# Mutating a minibinder against a Cytophagales nucleotidyl transferase domain protein

The target is a polymerase nucleotidyl transferase domain-containing protein from Cytophagales.

Target sequence: MKATTIDREFILETLRAIRDRLRTEFGIERIGLYGSFARNEQTEKSDIDLVYELAVGRHLVWQEKDRLYRILRRRLHRKIDLVNQEIMNPFVSYYMRKDVIYV

Starting minibinder: MKELIEEMVKIVEEIFSKNEKFAEDMRKWLKSVRKFVEKNNIEEVIELFESVVEYLENYIPKFEKKRKKLKRLFEELKREHRRQ

Backbone model:
């Protein structure tokens, strides 16, 4: 059996396929891929780095974050580093903005 | 302009140096600051600090003096850059 290749295009296609669900169920206006996968520099140990933006006035409670993570984890088959853009690590956000691909 | 940026770097280090979660990312960030200062690319230096200043504006009690000082120096850097 052939294993699924986890690369940039697989991740972007997966995110596009569930984009409407993410908006409807979580209020996510945009979700983007950044980091090593966005640059095609990933290794077998690389986590998938995702950043999301919520509709104005929307926030996710911990149960919603957990559910969001599980939906993504199941579809992407890899550990995910999932972060709200509003509270992103400031030393990372500069670099994220240079390589992010939003769907 | 280098002296202003060095003072701003010191403040960032004082705020974040005890937070091991940010340590590796801050070191990479610092290398970028030094690189762009050497290239006299002040626009990118401003962008690098903008991320930090924006993050700290949501910070409530600890480091308030240092946050305010960093903000003042950042505004001064932007003003001095515009004059050039």
């Amino acid at each position: 059996m052939k294993a699924t290749t986890i690369d940039r295009e697989f991740i972007l296609e997966t995110l596009r396929a569930i984009r409407d669900r993410l908006r409807t169920e979580f209020g996510i206006e945009r979700i983007g891929l950044y980091g090593s996968f966005a640059r095609n520099e990933q290794t077998e140990k690389s986590d998938i780095d995702l950043v999301y933006e919520l509709a104005v006035g929307r926030h996710l409670v911990w149960q919603e974050k957990d559910r969001l993570y599980r939906i993504l984890r199941r579809r992407l088959h890899r550990k995910i580093d999932l972060v709200n853009q509003e509270i992103m690590n400031p030393f990372v956000s500069y670099y994220m903005r240079k390589d992010v691909i939003y769907v | 302009m280098k002296e202003l940026i060095e003072e701003m770097v010191k403040i960032v280090e004082e705020i974040f140096s005890k937070n091991e979660k940010f340590a590796e990312d801050m070191r990479k960030w610092l290398k970028s600051v030094r690189k762009f200062v050497e290239k006299n690319n002040i626009e990118e230096v401003i962008e690098l600090f903008e991320s930090v200043v924006e993050y700290l504006e949501n910070y409530i009690p600890k480091f308030e003096k240092k946050r305010k000082k960093l903000k003042r120096l950042f505004e001064e850097l932007k003003r001095e850059h515009r004059r050039q």

Every structure and binding effect described here is a computational prediction, not a measurement.

## S51I

The S51I variant was predicted to enhance affinity, and it became the working design. Ser51, on the binder's third helix, had hydrogen-bonded to the target's Ser93 and Arg97. Isoleucine gave up those bonds and lay against Pro90, Ser93, Tyr94 and Arg97, suggesting that this face of the target helix rewards nonpolar coverage. Farther along, the binder's Tyr59 gained hydrogen bonds and packing with target Glu86, which may also have helped.

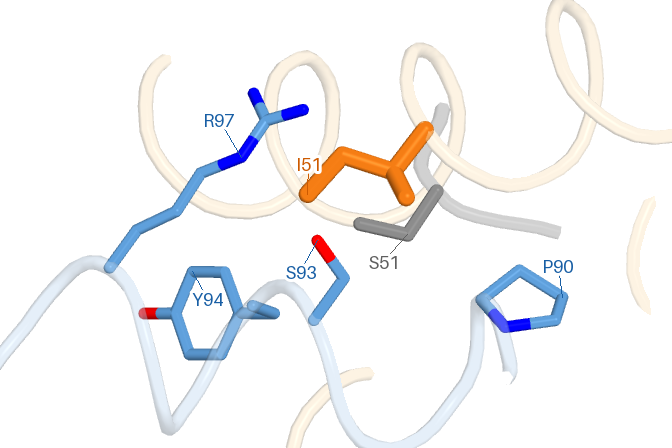
S51I beside target Pro90, Ser93, Tyr94 and Arg97, with the old side chain gray, the new one orange and target residues blue. In every panel, a dashed line is a polar contact in that particular model; some don't hold up in repeat predictions, and the text doesn't count them.

## F36A

When F36A was introduced, the predicted complex was far weaker. Phe36, on the binder's second helix, had only grazed target Tyr94, yet the alanine variant had no reliable binding pose. So slight a contact hardly explains that, and the ring may instead have braced the binder's own helices.

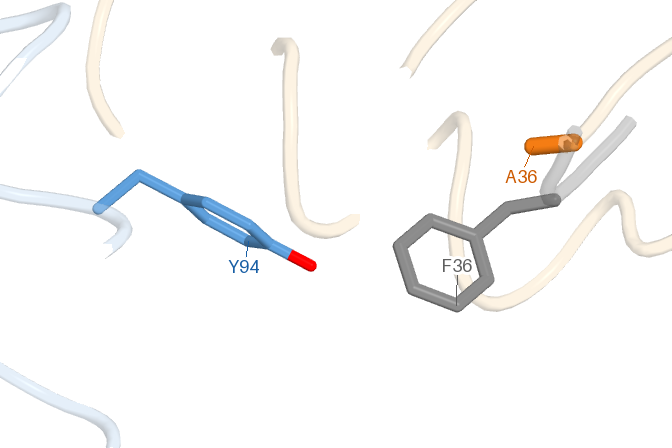
F36A near target Tyr94.

## I51N and F74Y

For I51N with F74Y, the predicted outcome was a large loss of affinity. The variant could not be placed on the target with confidence. Asparagine put a polar amide where the binder's Ile51 had covered target Pro90 and Tyr94, which seems the likelier cause. Phe74, on the binder's fourth helix, had no consistent target contact, but its new hydroxyl could have disturbed the fold.

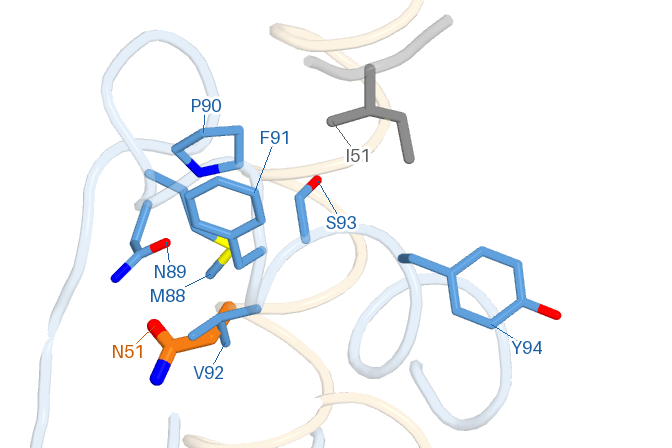
I51N, with the variant laid onto the earlier pose, beside target residues Met88 through Tyr94.

## V12A and F16L

When it came to V12A with F16L, predicted binding got much worse, and no dependable pose emerged. Both residues, on the binder's first helix, had rested against target Phe91. Shrinking them together probably left that ring poorly enclosed, though their separate contributions could not be told apart.

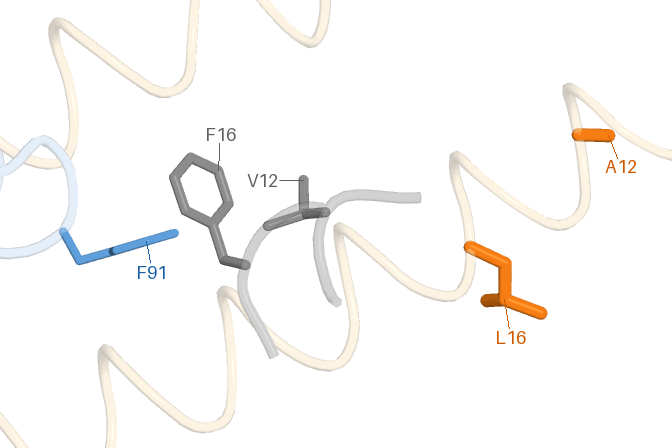
V12A and F16L around target Phe91, with the variant laid onto the earlier pose.

## K28Y and S32A

The variant carrying K28Y and S32A was predicted to reduce affinity. On the binder's second helix, Lys28 had lain along target Tyr95 and hydrogen-bonded to it through the backbone, while Ser32 had supplied another hydrogen bond. Tyr28 kept only the packing, and Ala32 scarcely reached the ring. Tyr95 thus lost its polar partners, a plausible cost for a side chain bearing a hydroxyl.

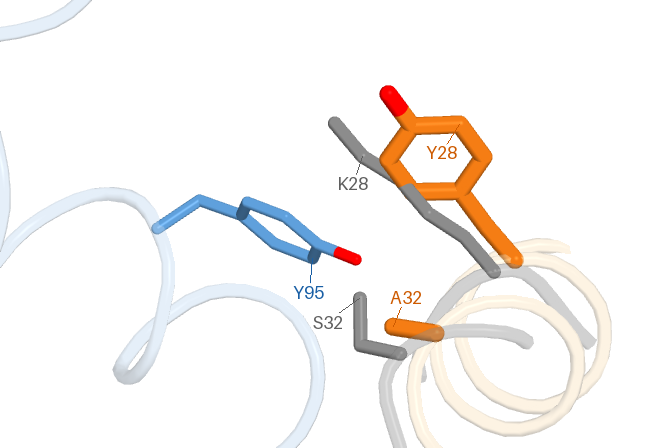
K28Y and S32A beside target Tyr95.

## E47I

With E47I introduced, the modelled complex was about as tight as before, and the working design stayed unchanged. Glu47, on the binder's third helix, had leaned on target Tyr94 and formed a salt bridge with Lys98. Isoleucine kept the Tyr94 contact alone. The bridge appeared dispensable, perhaps because the binder's Glu44 also paired with Lys98.

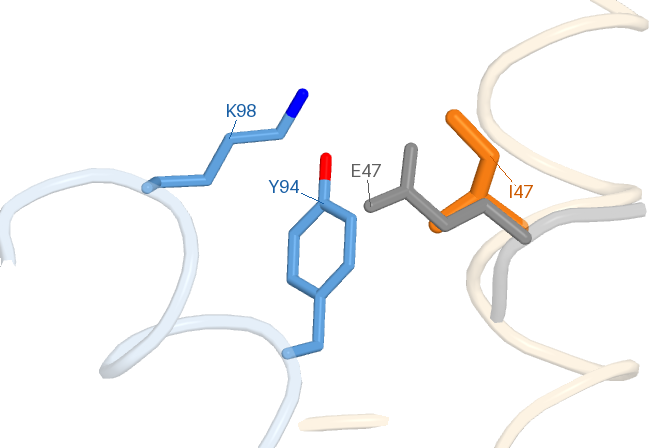
E47I beside target Tyr94 and Lys98.

## K28L and Y59L

The prediction for K28L with Y59L was a steep loss of affinity, with no trustworthy pose. The binder's Lys28 had contacted target Tyr95, while Tyr59, on the third helix, had hydrogen-bonded to Glu86 and touched both Glu86 and Ile87. Leucine offers neither lysine's charge nor tyrosine's ring and hydroxyl. Either mutation, or both, could have been responsible.

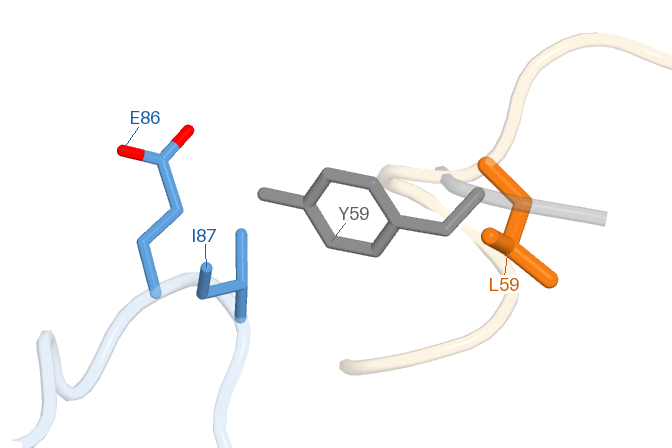
Y59L beside target Glu86 and Ile87.

## F16M and M26L

As for F16M with M26L, computed binding fell sharply. The new residues, on the binder's first and second helices, still touched target Phe91 as the old ones had. However, the pose shifted and the binder's Tyr59 lost contact with target Ile87. I would infer that the pocket around Phe91 depends on shape as well as hydrophobicity.

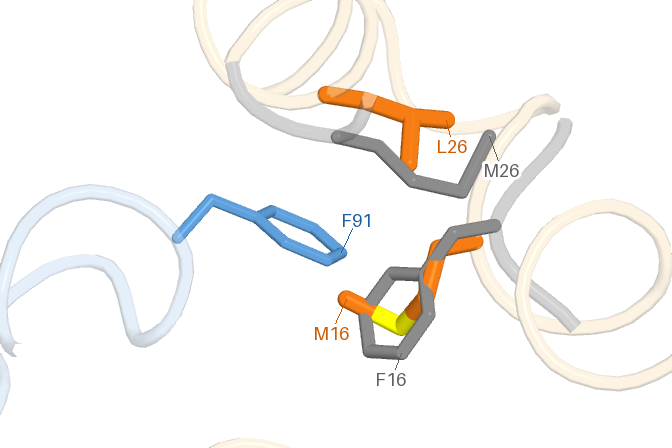
F16M and M26L around target Phe91.

## E44K

The E44K variant was predicted to reduce affinity severely and had no convincing pose. Glu44, on the binder's third helix, had hydrogen-bonded to target Tyr94 and formed a salt bridge with Lys98. Reversing its charge removed a hydrogen-bond acceptor and probably set one lysine against another, a harsher change than simply neutralizing position 47.

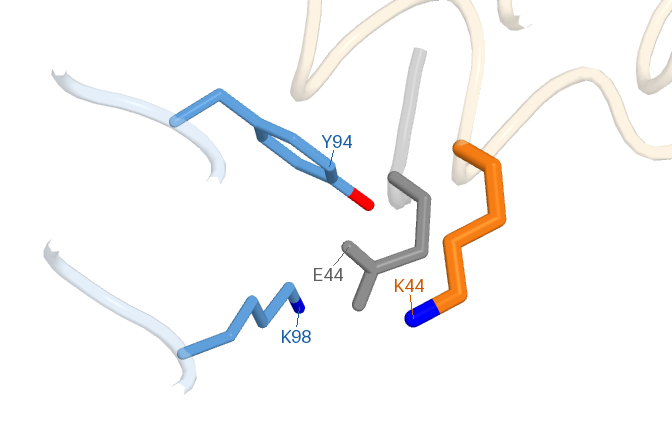
E44K beside target Tyr94 and Lys98.

## K62G

When K62G was introduced, the predicted complex was essentially no different, and the mutation was not kept. Position 62 lay in a binder loop, where neither lysine nor glycine made lasting contact with the target.

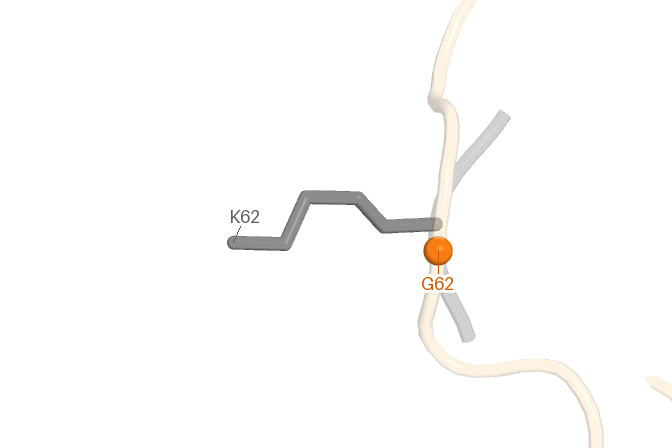
K62G, with no target residue close enough to be drawn.

## K21T and I51D

For K21T with I51D, the predicted outcome was a loss of affinity. The binder adopted a different pose. Lys21, on its second helix, had just brushed target Asn89, whereas Thr21 sat against Tyr94. Asp51 met Asn89, abandoning isoleucine's patch from Pro90 to Arg97. A carboxylate would be costly to bury on that patch, which may explain the rearrangement, although the two mutations were not separated.

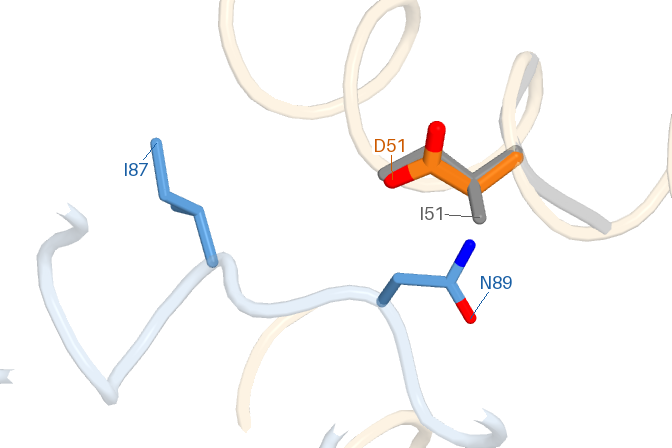
I51D near target Ile87 and Asn89, with the old binder laid onto the new pose.

## D25S

When it came to D25S, predicted binding got better, and the mutation joined S51I in the working design. Asp25, on the binder's second helix, had hydrogen-bonded to Asn89 in a target loop and pressed against Val92. Serine kept the hydrogen bond and lost the Val92 contact. A small neutral side chain may have satisfied Asn89 without the cost of holding a charge against a nonpolar neighbor.

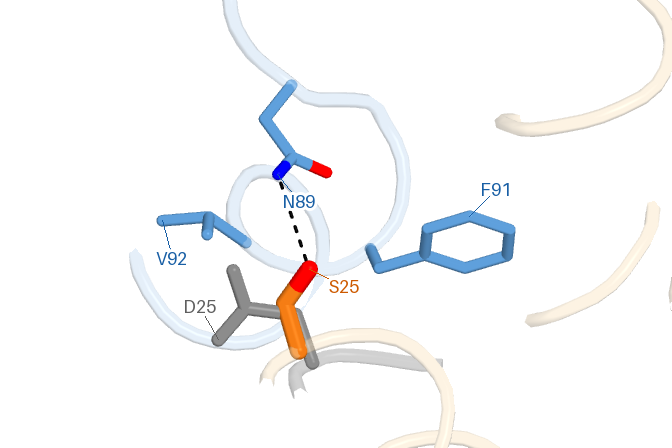
D25S beside target Asn89, Phe91 and Val92.

## S32D and I60G

The variant with S32D and I60G was predicted to be roughly affinity-neutral and was set aside. The binder's Asp32 preserved serine's hydrogen bond to target Tyr95 and added some packing against it. Loop position 60 made no persistent target contact as isoleucine or glycine. Either both mutations mattered little or their effects cancelled.

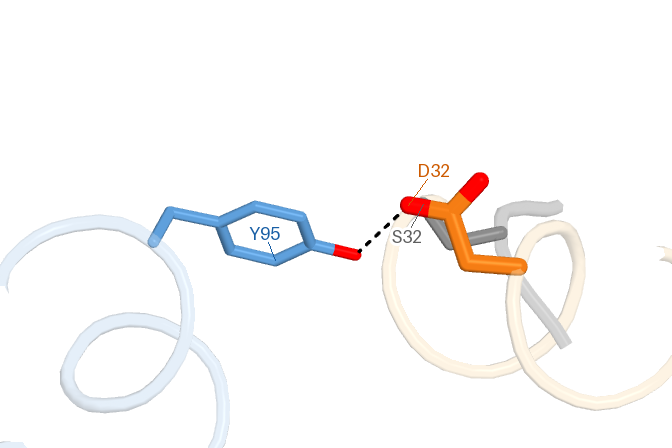
S32D beside target Tyr95.

## W29F

Once W29F was introduced, the modelled complex was much weaker. Trp29, on the binder's second helix, had packed against target Phe91, and phenylalanine still did, so the contacts alone did not explain the drop. The larger indole presumably filled the space more completely or better supported the surrounding helices.

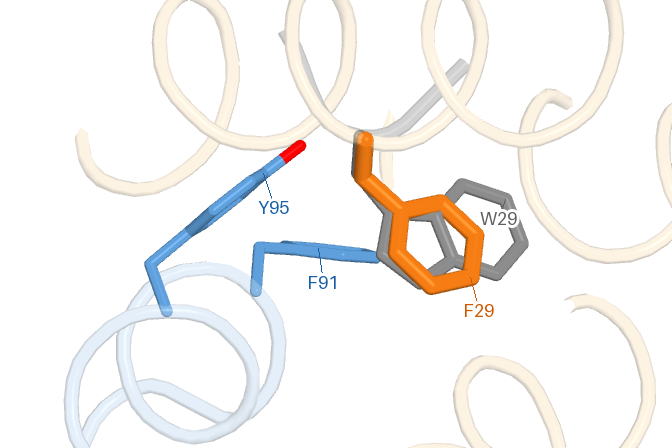
W29F beside target Phe91 and Tyr95.

## S32D and L48M

The prediction for S32D with L48M was a gain of affinity, and both entered the working design. The binder's Asp32 again hydrogen-bonded to target Tyr95 and lay against it, while Met48, on the third helix, took over leucine's contact with Tyr94. Elsewhere in the binder, Glu44 gained packing on Tyr94, and Lys28 lost its backbone hydrogen bond to Tyr95. Flexible methionine may have fitted Tyr94 better. The earlier neutral result with S32D hints at that, but L48M was never tried alone.

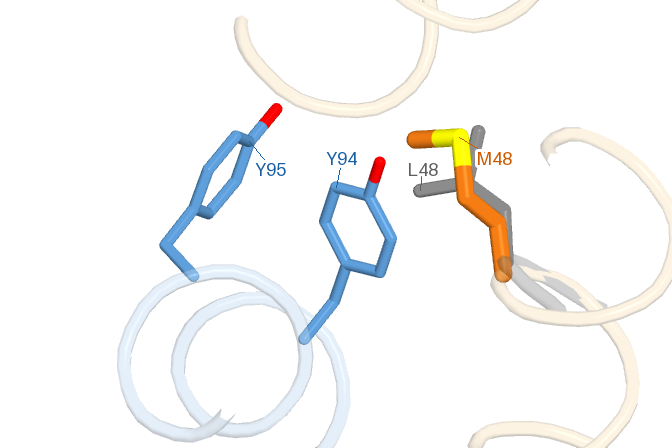
L48M beside target Tyr94 and Tyr95.

## Y59F

As for Y59F, predicted binding stayed about where it was, and tyrosine was retained. By this stage the binder's Tyr59 no longer held a stable contact with the target. Phenylalanine settled against target Glu86 and Ile87 without evident benefit, so the hydroxyl appeared unnecessary in this background.

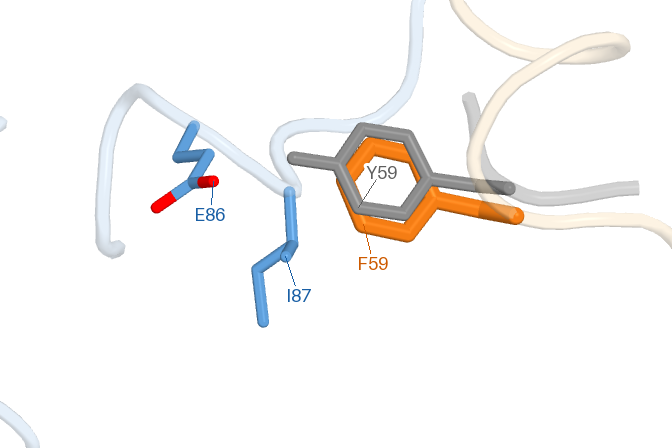
Y59F beside target Glu86 and Ile87.

## The final design

The best design carried D25S, S32D, L48M and S51I. It was predicted to bind far better than the starting design, with a confidently modelled interface.

Final sequence: MKELIEEMVKIVEEIFSKNEKFAESMRKWLKDVRKFVEKNNIEEVIEMFEIVVEYLENYIPKFEKKRKKLKRLFEELKREHRRQ

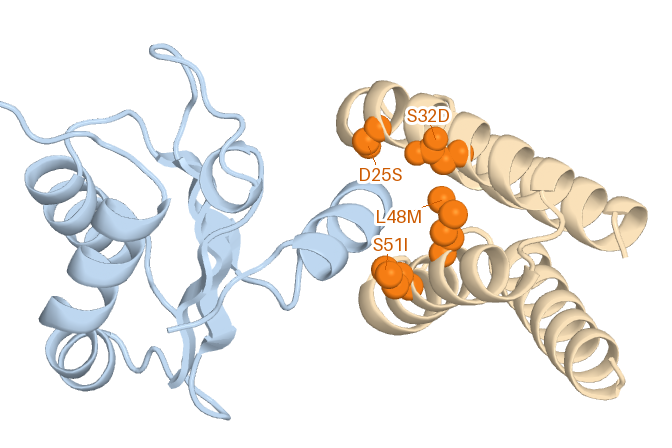
The whole final complex, with the target pale blue, the binder pale orange and side chains that differ from the start as orange spheres.

## What this target wants from a binder

The predictions favor a close hydrophobic fit around the target helix from Pro90 to Lys98. Target Phe91 was enclosed by the binder's Val12, Phe16, Phe22, Met26, Trp29 and Val52, and every variant that shrank or reshaped this pocket fared much worse. Binder Phe22 and Tyr55 covered Pro90, Ile51 spanned Pro90 to Arg97, and Met48 lay on Tyr94.

Around that core, the predictions favor specific polar partners on the binder: a small neutral residue at 25 for target Asn89, a hydrogen-bonding serine or aspartate at 32 for Tyr95, and glutamate at 44 for Tyr94 and Lys98. Lys28 seems worth keeping, although it was only changed in pairs. Binder positions 47 and 62 tolerated the substitutions tried, as did 59 when it stayed aromatic.

The predictions argue against a positive charge at binder position 44, polar side chains at 51, and stripping the ring from Phe36, which mattered despite hardly touching the target.